# Side-chain edits in a minibinder against an iron-sulfur cluster biosynthesis family protein

Target, from Companilactobacillus (possibly a single domain of the protein): MKLNIKPQAKEYLANKIPTKSNLLLTTTDGANNYANNSATCALVYSFQLIIINKPDSKFSIAVDNNAGYQIWMNPAEEYLFNDGLNLDFSHGSLVLSDNGGVMDSAVPVIDWRNLVK

Starting binder, 72 residues: SYLVEIIRQVKIIVPEMYEEKDKDGARRMREFLDDLLDYVEDLYRKDPSELYYQTILAIRFEIRIVNKIINQ

The predicted pose of the binder on its target:
């Protein structure tokens, strides 16, 4: 699994987090510690990038990238992603897409380093 | 709403099809989703509601997953 991080997204992330940071790429509607569910989210998937300090064994798929981050995904969510993953920055937000098209046009970066034990 | 329940059932079935590499089931699901999409798009043209719009987006996302199963 490879994520191509576009230059504007690289700049945005570099201003928020150090290189080599540990990140999770996941939905907001997962059966995990990082879920942010609402009843309306049940129809349309939404995604997030989560900053963590401590590895999470549930997120065992490595996502190679061109920005030097340690990015991980949950095997149970792999079916949601096609090849050709891109992360861009447009109109003030991160945009996640793959070869199937835009997946989420406003992906938040959420800092869990101080909230998850 | 029948649409919300249908989409919920699709979201349960599709990952199981993916796990089992069930291409024949995925082809049948794709036919179902294509018909459902046409139906909901017609409803949306007559009554542009947020529910119909969100349902269309959800159906389109599921179609791309089902296509992945068929082509894998």
């Amino acid at each position: 699994m490879k994520l191509n991080i576009k230059p504007q997204a690289k700049e945005y992330l570099a201003n928020k987090i150090p290189t080599k940071s540990n990140l999770l790429l996941t939905t907001t509607d997962g059966a995990n510690n990082y879920a942010n569910n609402s009843a309306t989210c049940a129809l349309v998937y939404s995604f997030q990038l989560i900053i963590i300090n401590k590895p999470d064994s549930k997120f065992s798929i490595a996502v190679d990238n061109n920005a030097g981050y340690q990015i991980w995904m949950n095997p149970a969510e792999e079916y949601l992603f096609n090849d050709g993953l891109n992360l861009d920055f447009s109109h003030g937000s991160l945009v996640l897409s793959d070869n199937g098209g835009v997946m989420d046009s406003a992906v938040p970066v959420i800092d869990w380093r101080n909230l998850v034990k | 709403s029948y649409l919300v329940e249908i989409i919920r059932q699709v979201k349960i079935i599709v990952p199981e099809m993916y796990e089992e590499k069930d291409k024949d089931g995925a082809r049948r699901m794709r036919e179902f989703l294509d018909d459902l999409l046409d139906y909901v798009e017609d409803l949306y043209r007559k009554d542009p509601s947020e529910l119909y719009y969100q349902t269309i987006l959800a159906i389109r996302f599921e179609i791309r997953i089902v296509n992945k199963i068929i082509n894998q």

The site on the target combined a loop spanning A42 to Y45, the strand residue F47, a helix bearing Y79 and L80, and further loops carrying F81, N82, D98 and M103. The binder faced it with helices 1 and 3. All structures and binding effects here are model predictions, and experiments might show otherwise. Each candidate was made from, and compared with, the best design up to that point, called the parent.

## The target's Y79 surface and L43 loop

The first candidate combined P15L in helix 1 with A58E in helix 3 and was predicted to diminish binding. Binder L15 lay against target Y79, as the proline had. Binder E58 kept the alanine's contact with target L43 and reached Y45, while binder K11 lost its packing against L43. A carboxylate is costly to shield from water, so placing one beside these largely nonpolar side chains may have been unfavorable, although either edit could have been responsible. The starting design remained the parent.

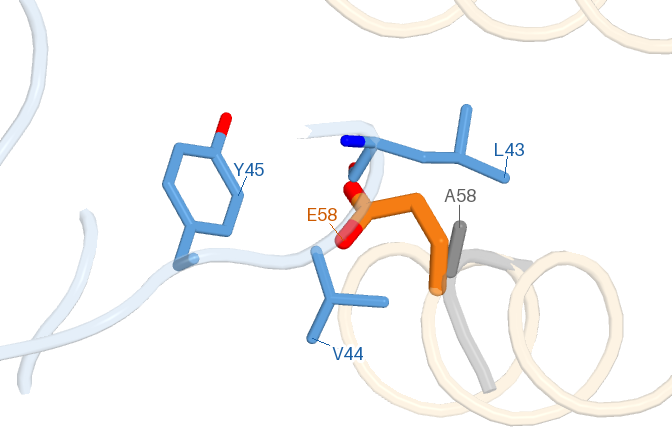
A58E beside target L43, V44 and Y45, with the old side chain in gray, the new one in orange and target residues in blue. Only one of the repeated predictions is pictured each time, with dashes for its possible hydrogen bonds; some don't hold up in repeat predictions, and the text doesn't count them.

P15K, made alone, was predicted to be advantageous. The lysine also rested on target Y79. Elsewhere, binder F61 gained contact with target L80 and binder K68 formed a hydrogen bond to the Y79 backbone, while binder E62 lost its bond to target Y45. Lysine suits an exposed aromatic ring because its methylene groups can lie along the ring while its charge stays in water. Removing a proline may also have relaxed the helix, but the leucine tried earlier would have shared that benefit. This candidate became the parent.

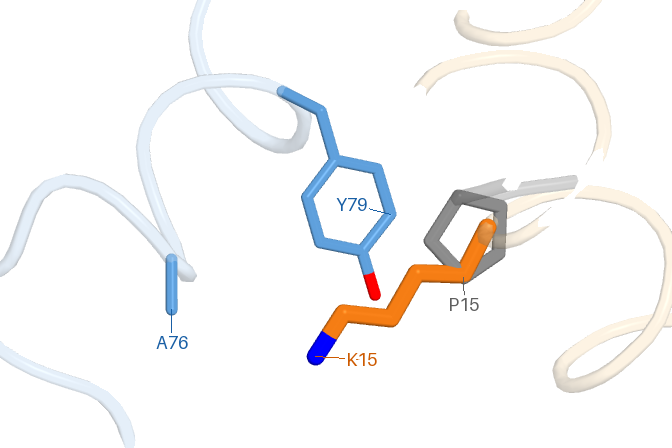
P15K with target A76 and Y79.

Pairing Q54L with K68R, both in helix 3, was predicted to be damaging. Binder L54 packed against target T40 and L43, whereas the glutamine had touched V44. Binder R68 preserved the lysine's hydrogen bonds to the backbone of target Y79 and F81 and also bonded to N82. However, binder K11 lost its bond to the target A42 backbone, and binder R64 lost its bond to the L80 backbone. These losses may have outweighed the new contacts, and the pair was not kept.

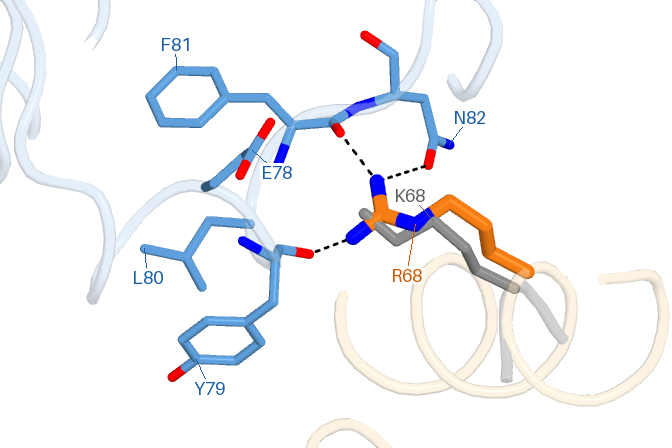
K68R beside the target segment from E78 to N82.

A large drop in predicted binding followed the single edit K11F. In the parent, this helix 1 lysine had donated hydrogen bonds to the backbone of target A42 and L43 while packing against Y45. Phenylalanine packed against L43 and Y45 but had no donor to offer. The result suggested that this loop needed a polar partner for its carbonyl groups and that nonpolar contact was a poor substitute. K11 was retained.

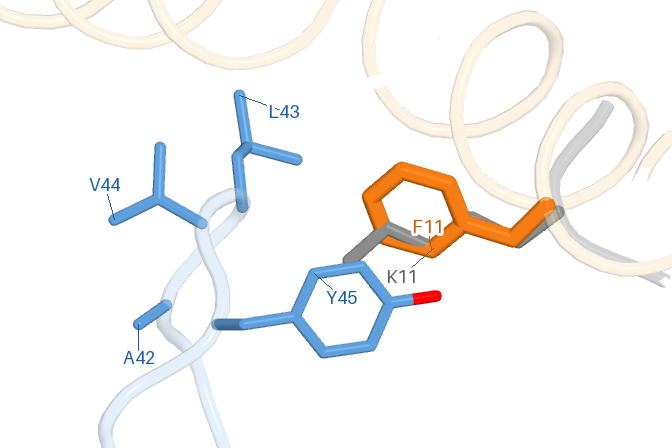
K11F with target A42, L43, V44 and Y45.

## Contacts around target L43 and Y45

A58T and I63M together were predicted to be tolerated, leaving binding about level with the parent. Binder T58 kept the packing against target L43 and added a hydrogen bond to its backbone, and binder E62 regained its bond to target Y45 and packed against it. Neither isoleucine nor methionine at binder position 63 made steady contact with the target. With no clear gain, the parent stood.

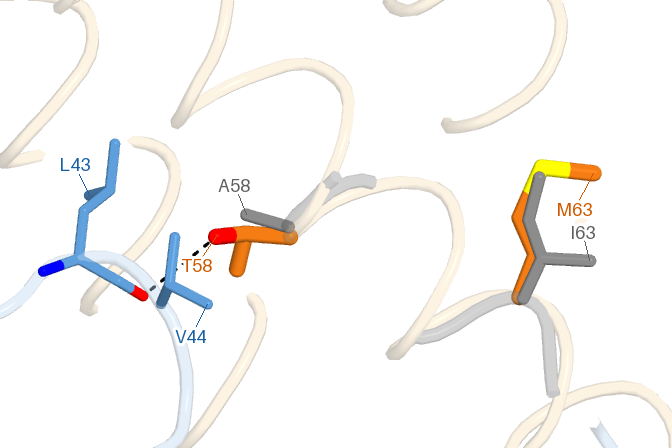
A58T and I63M, shown with target L43 and V44.

The candidate carrying V4A and E62R was predicted to diminish binding sharply. Shortening binder V4 removed most of its contact with target L43. Binder R62 bonded to the L43 backbone, whereas the glutamate had only grazed target Y45. Meanwhile, binder K11 gave up its bonds to the backbone of target A42 and L43 and formed a salt bridge with target D29. The arginine may have displaced the lysine from the loop, although the lost valine packing could also have contributed. Both edits were discarded.

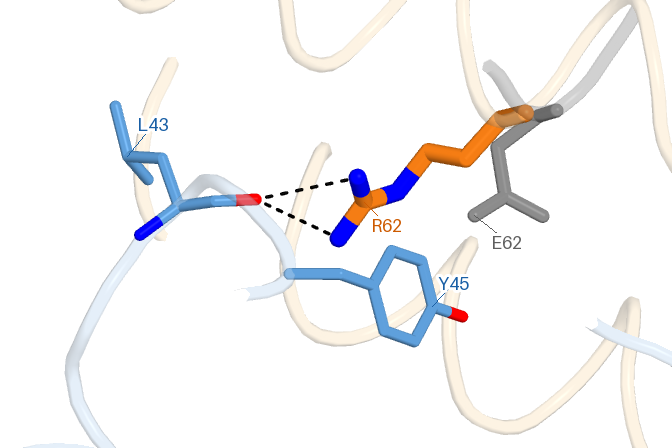
E62R near target L43 and Y45.

## The target's N82 and D98 edge and the L43 backbone

Histidines at two helix 3 positions, R64H and K68H, were predicted to be damaging. Binder R64 had bonded to the target L80 backbone and formed a salt bridge with D98; H64 instead hydrogen-bonded to D98 and packed against it and G100. Binder H68 engaged target N82 but lost the lysine's bonds to the Y79 and F81 backbone, plausibly because histidine is too short to reach them. Binder K11 also lost contact with target A42 and Y45. The parent was unchanged.

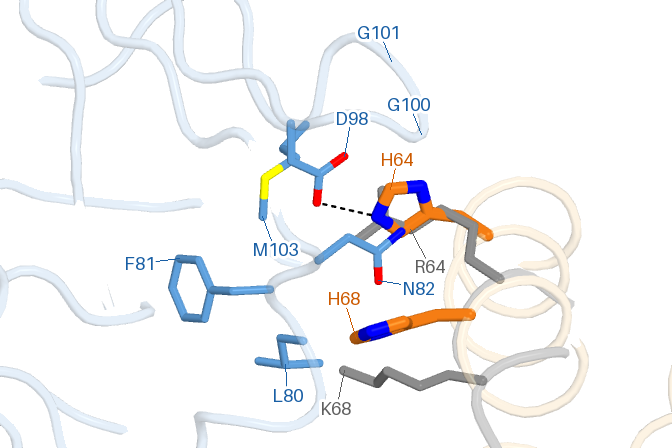
R64H and K68H with target L80, F81, N82, D98 and G100.

Predicted binding also fell with I7L and R64L. Binder L7 packed against target L43 much as the isoleucine had. Binder L64 touched target G100 but could make none of the arginine's polar contacts, and binder K11 again lost its bond to target A42. Leucine seemed a poor match for this polar edge, though its effect was not separated from that of I7L. Neither edit was carried forward.

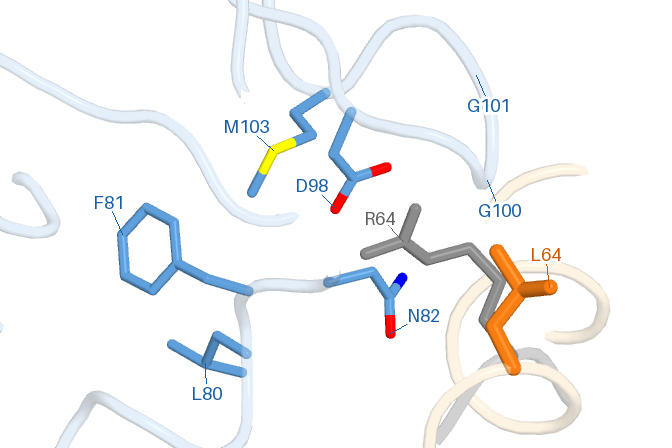
R64L among target L80, N82, D98 and G100.

On its own, A58T was predicted to be tolerated, with essentially no change in binding. The threonine hydroxyl again bonded to the target L43 backbone, and binder E62 again engaged target Y45, so these contacts had not depended on I63M. A new hydrogen bond often replaces one made with water, which may explain why it brought no clear benefit. The parent kept A58.

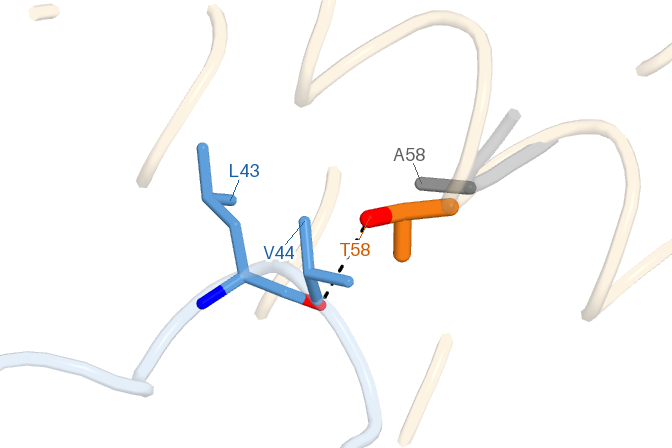
A58T next to target L43 and V44.

R64D combined with K68R was predicted to boost binding. Binder D64 gave up the bond to the target L80 backbone and the salt bridge with D98, and hydrogen-bonded to N82 instead. Binder R68 maintained the bonds to the backbone of target Y79 and F81 and packed against N82. The contacts did not fully explain the gain, since D64 now lay near the like charge of target D98. One possibility is that the aspartate, a helical turn from R68, steadied an arginine that had previously been paired with another positive residue. Both edits entered the new parent.

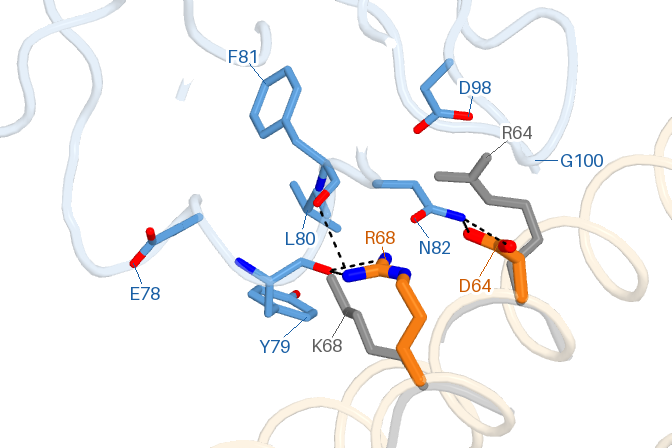
R64D and K68R with target Y79, F81, N82 and D98.

## The nonpolar face of helix 3

The aromatic pair Q54F and T55Y was predicted to be damaging. Binder position 54 moved its contact from target L43 to V44, and Y55 packed against L43, which the threonine had scarcely reached. Binder K11 gained contact with L43 but lost its bond to the target A42 backbone and its packing against Y45. The added bulk may have shifted the binder along the loop at the expense of the lysine's fit. The pair was dropped.

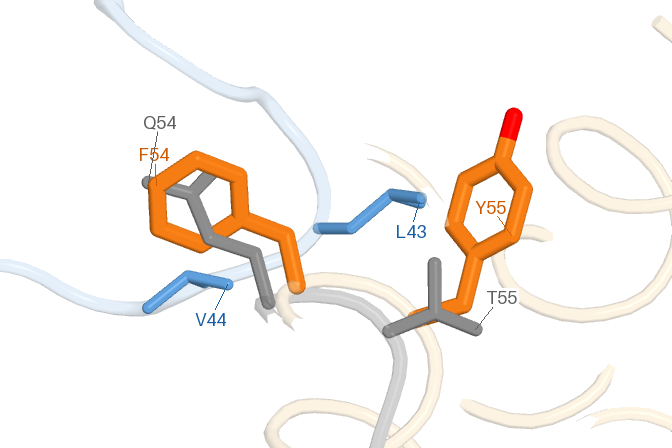
Q54F and T55Y beside target L43 and V44.

Y18F with F61L was predicted to be severely damaging. In the parent, binder Y18 had rested on target Y79, and binder F61 had spanned target Y45, L80 and M103. The candidate could not be placed on the target with confidence, so its contacts could not be interpreted. Shrinking the central ring was a plausible cause, but removal of the tyrosine hydroxyl could not be excluded. Both original residues stayed.

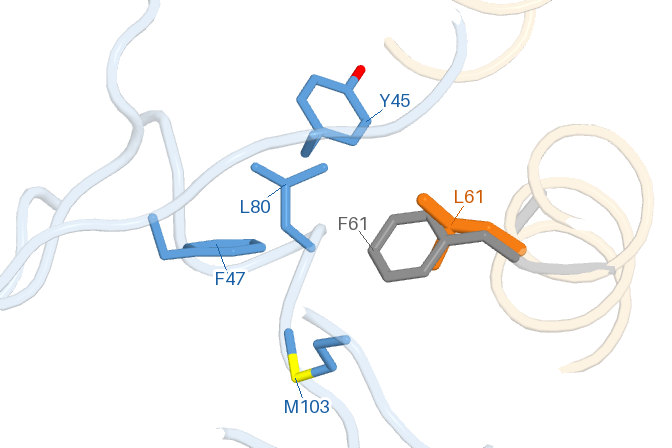
F61L with target Y45, F47, L80 and M103.

For L57F together with A58T, the prediction was a boost in binding. Binder L57 had made only marginal contact with target V44, whereas F57 packed against both V44 and M103. Binder T58 bonded to the target L43 backbone, E62 engaged target Y45 as before, and Q54 gained contact with target V44. Because A58T alone had been neutral in an earlier parent, the ring's coverage of nonpolar surface was the likelier source of the gain, although L57F was never tested alone. This candidate became the parent.

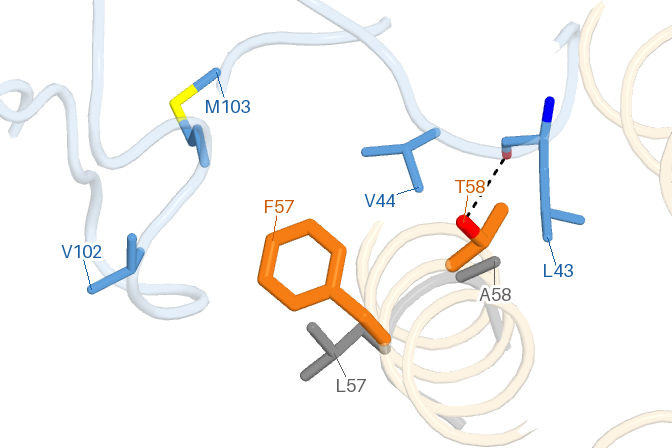
L57F and A58T with target L43, V44, V102 and M103.

## The rims and center of the interface

Introducing D64Y and R68F was predicted to diminish binding greatly. Binder Y64 packed against target N82, N99 and G100 but lacked the aspartate's hydrogen bond to N82. Binder F68 hardly reached N82 and could not bond to the backbone of target Y79 or F81. Binder F61 and I65 also lost contact with target L80, suggesting that the polar residues had helped hold the nonpolar center in place. D64 and R68 were retained.

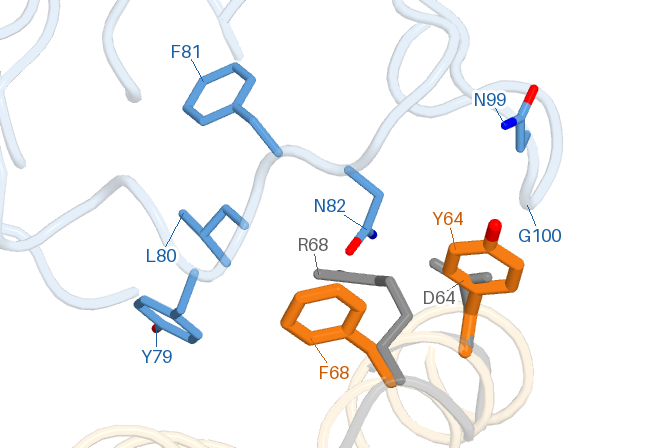
D64Y and R68F with target Y79, F81, N82, N99 and G100.

V4Y and I65T were together predicted to be strongly damaging. Binder Y4 reached target C41 and L43, where the valine had by then made little contact. In contrast, binder T65 only brushed target Y79, whereas the isoleucine had packed against Y79 and L80. Extra contact at the rim apparently did not offset a smaller, more polar residue near the center, though the tyrosine may have carried its own cost. The parent was kept.

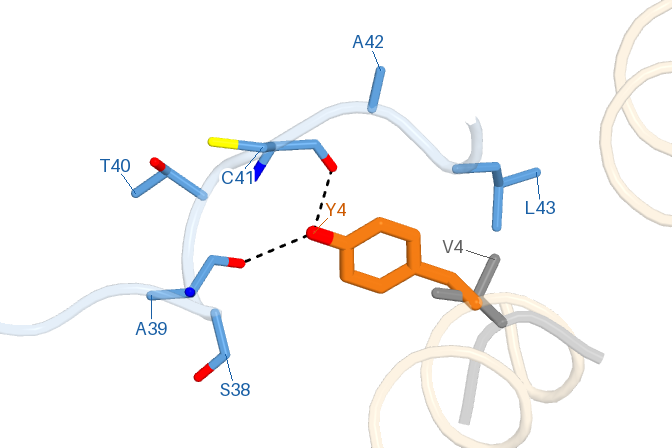
V4Y beside the target segment from S38 to L43.

Q54Y paired with F61M was predicted to diminish binding. Binder Y54 touched target L43 and V44, as the glutamine had. Binder M61 still reached target Y45, F47 and M103 but lost L80. A flexible methionine may have filled this site less completely than a flat, rigid ring, although the contribution of Y54 was unresolved. Neither edit was adopted.

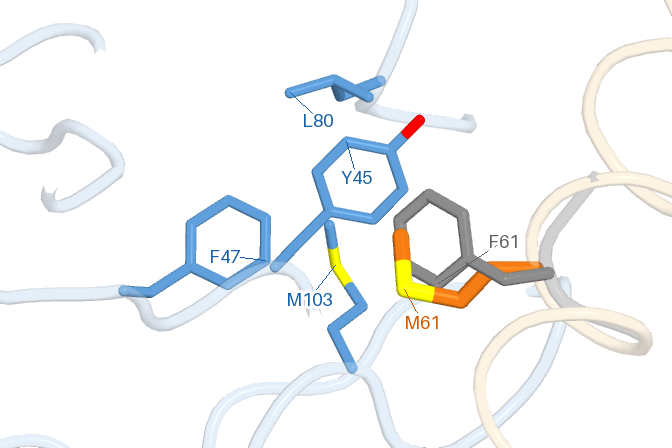
F61M among target Y45, F47, L80 and M103.

## What the target wants from a binder

The best design overall carried P15K, L57F, A58T, R64D and K68R. It was predicted to bind far better than the starting design, and its interface was modelled with confidence.

Final binder: SYLVEIIRQVKIIVKEMYEEKDKDGARRMREFLDDLLDYVEDLYRKDPSELYYQTIFTIRFEIDIVNRIINQ

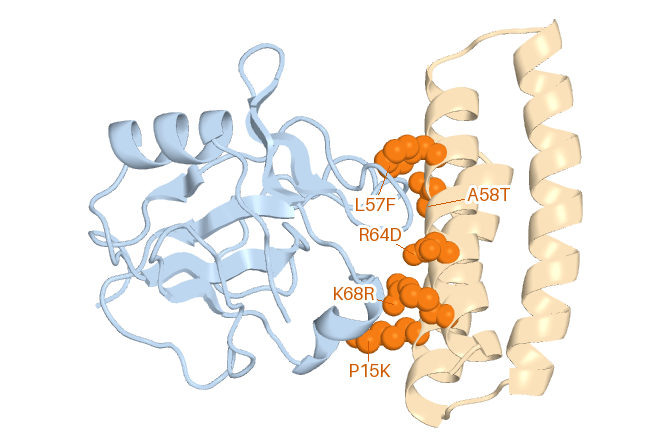
The final complex, with the target in pale blue, the binder in pale orange and side chains that differ from the start as orange spheres.

The predictions favored a nonpolar center on helix 3, with binder F61 against target Y45, F47, L80 and M103, F57 over target V44 and M103, and I65 on target Y79 and L80. On helix 1, binder I7 covered target L43, while K15 and Y18 lay against target Y79. Binder position 58 accepted alanine or threonine, and the threonine was accompanied by a hydrogen bond from E62 to target Y45.

On either side of this center, the predictions favored long, positively charged donors directed at the target backbone: binder K11 for A42 and L43, and R68 for Y79 and F81, the latter alongside D64 bonding to target N82. The clearest change to avoid was an aromatic ring in place of K11. Evidence from paired edits also argued against rings at binder positions 64 and 68, smaller or more flexible residues at 61, threonine at 65, glutamate at 58, arginine at 62, and leucine or aromatics in place of Q54.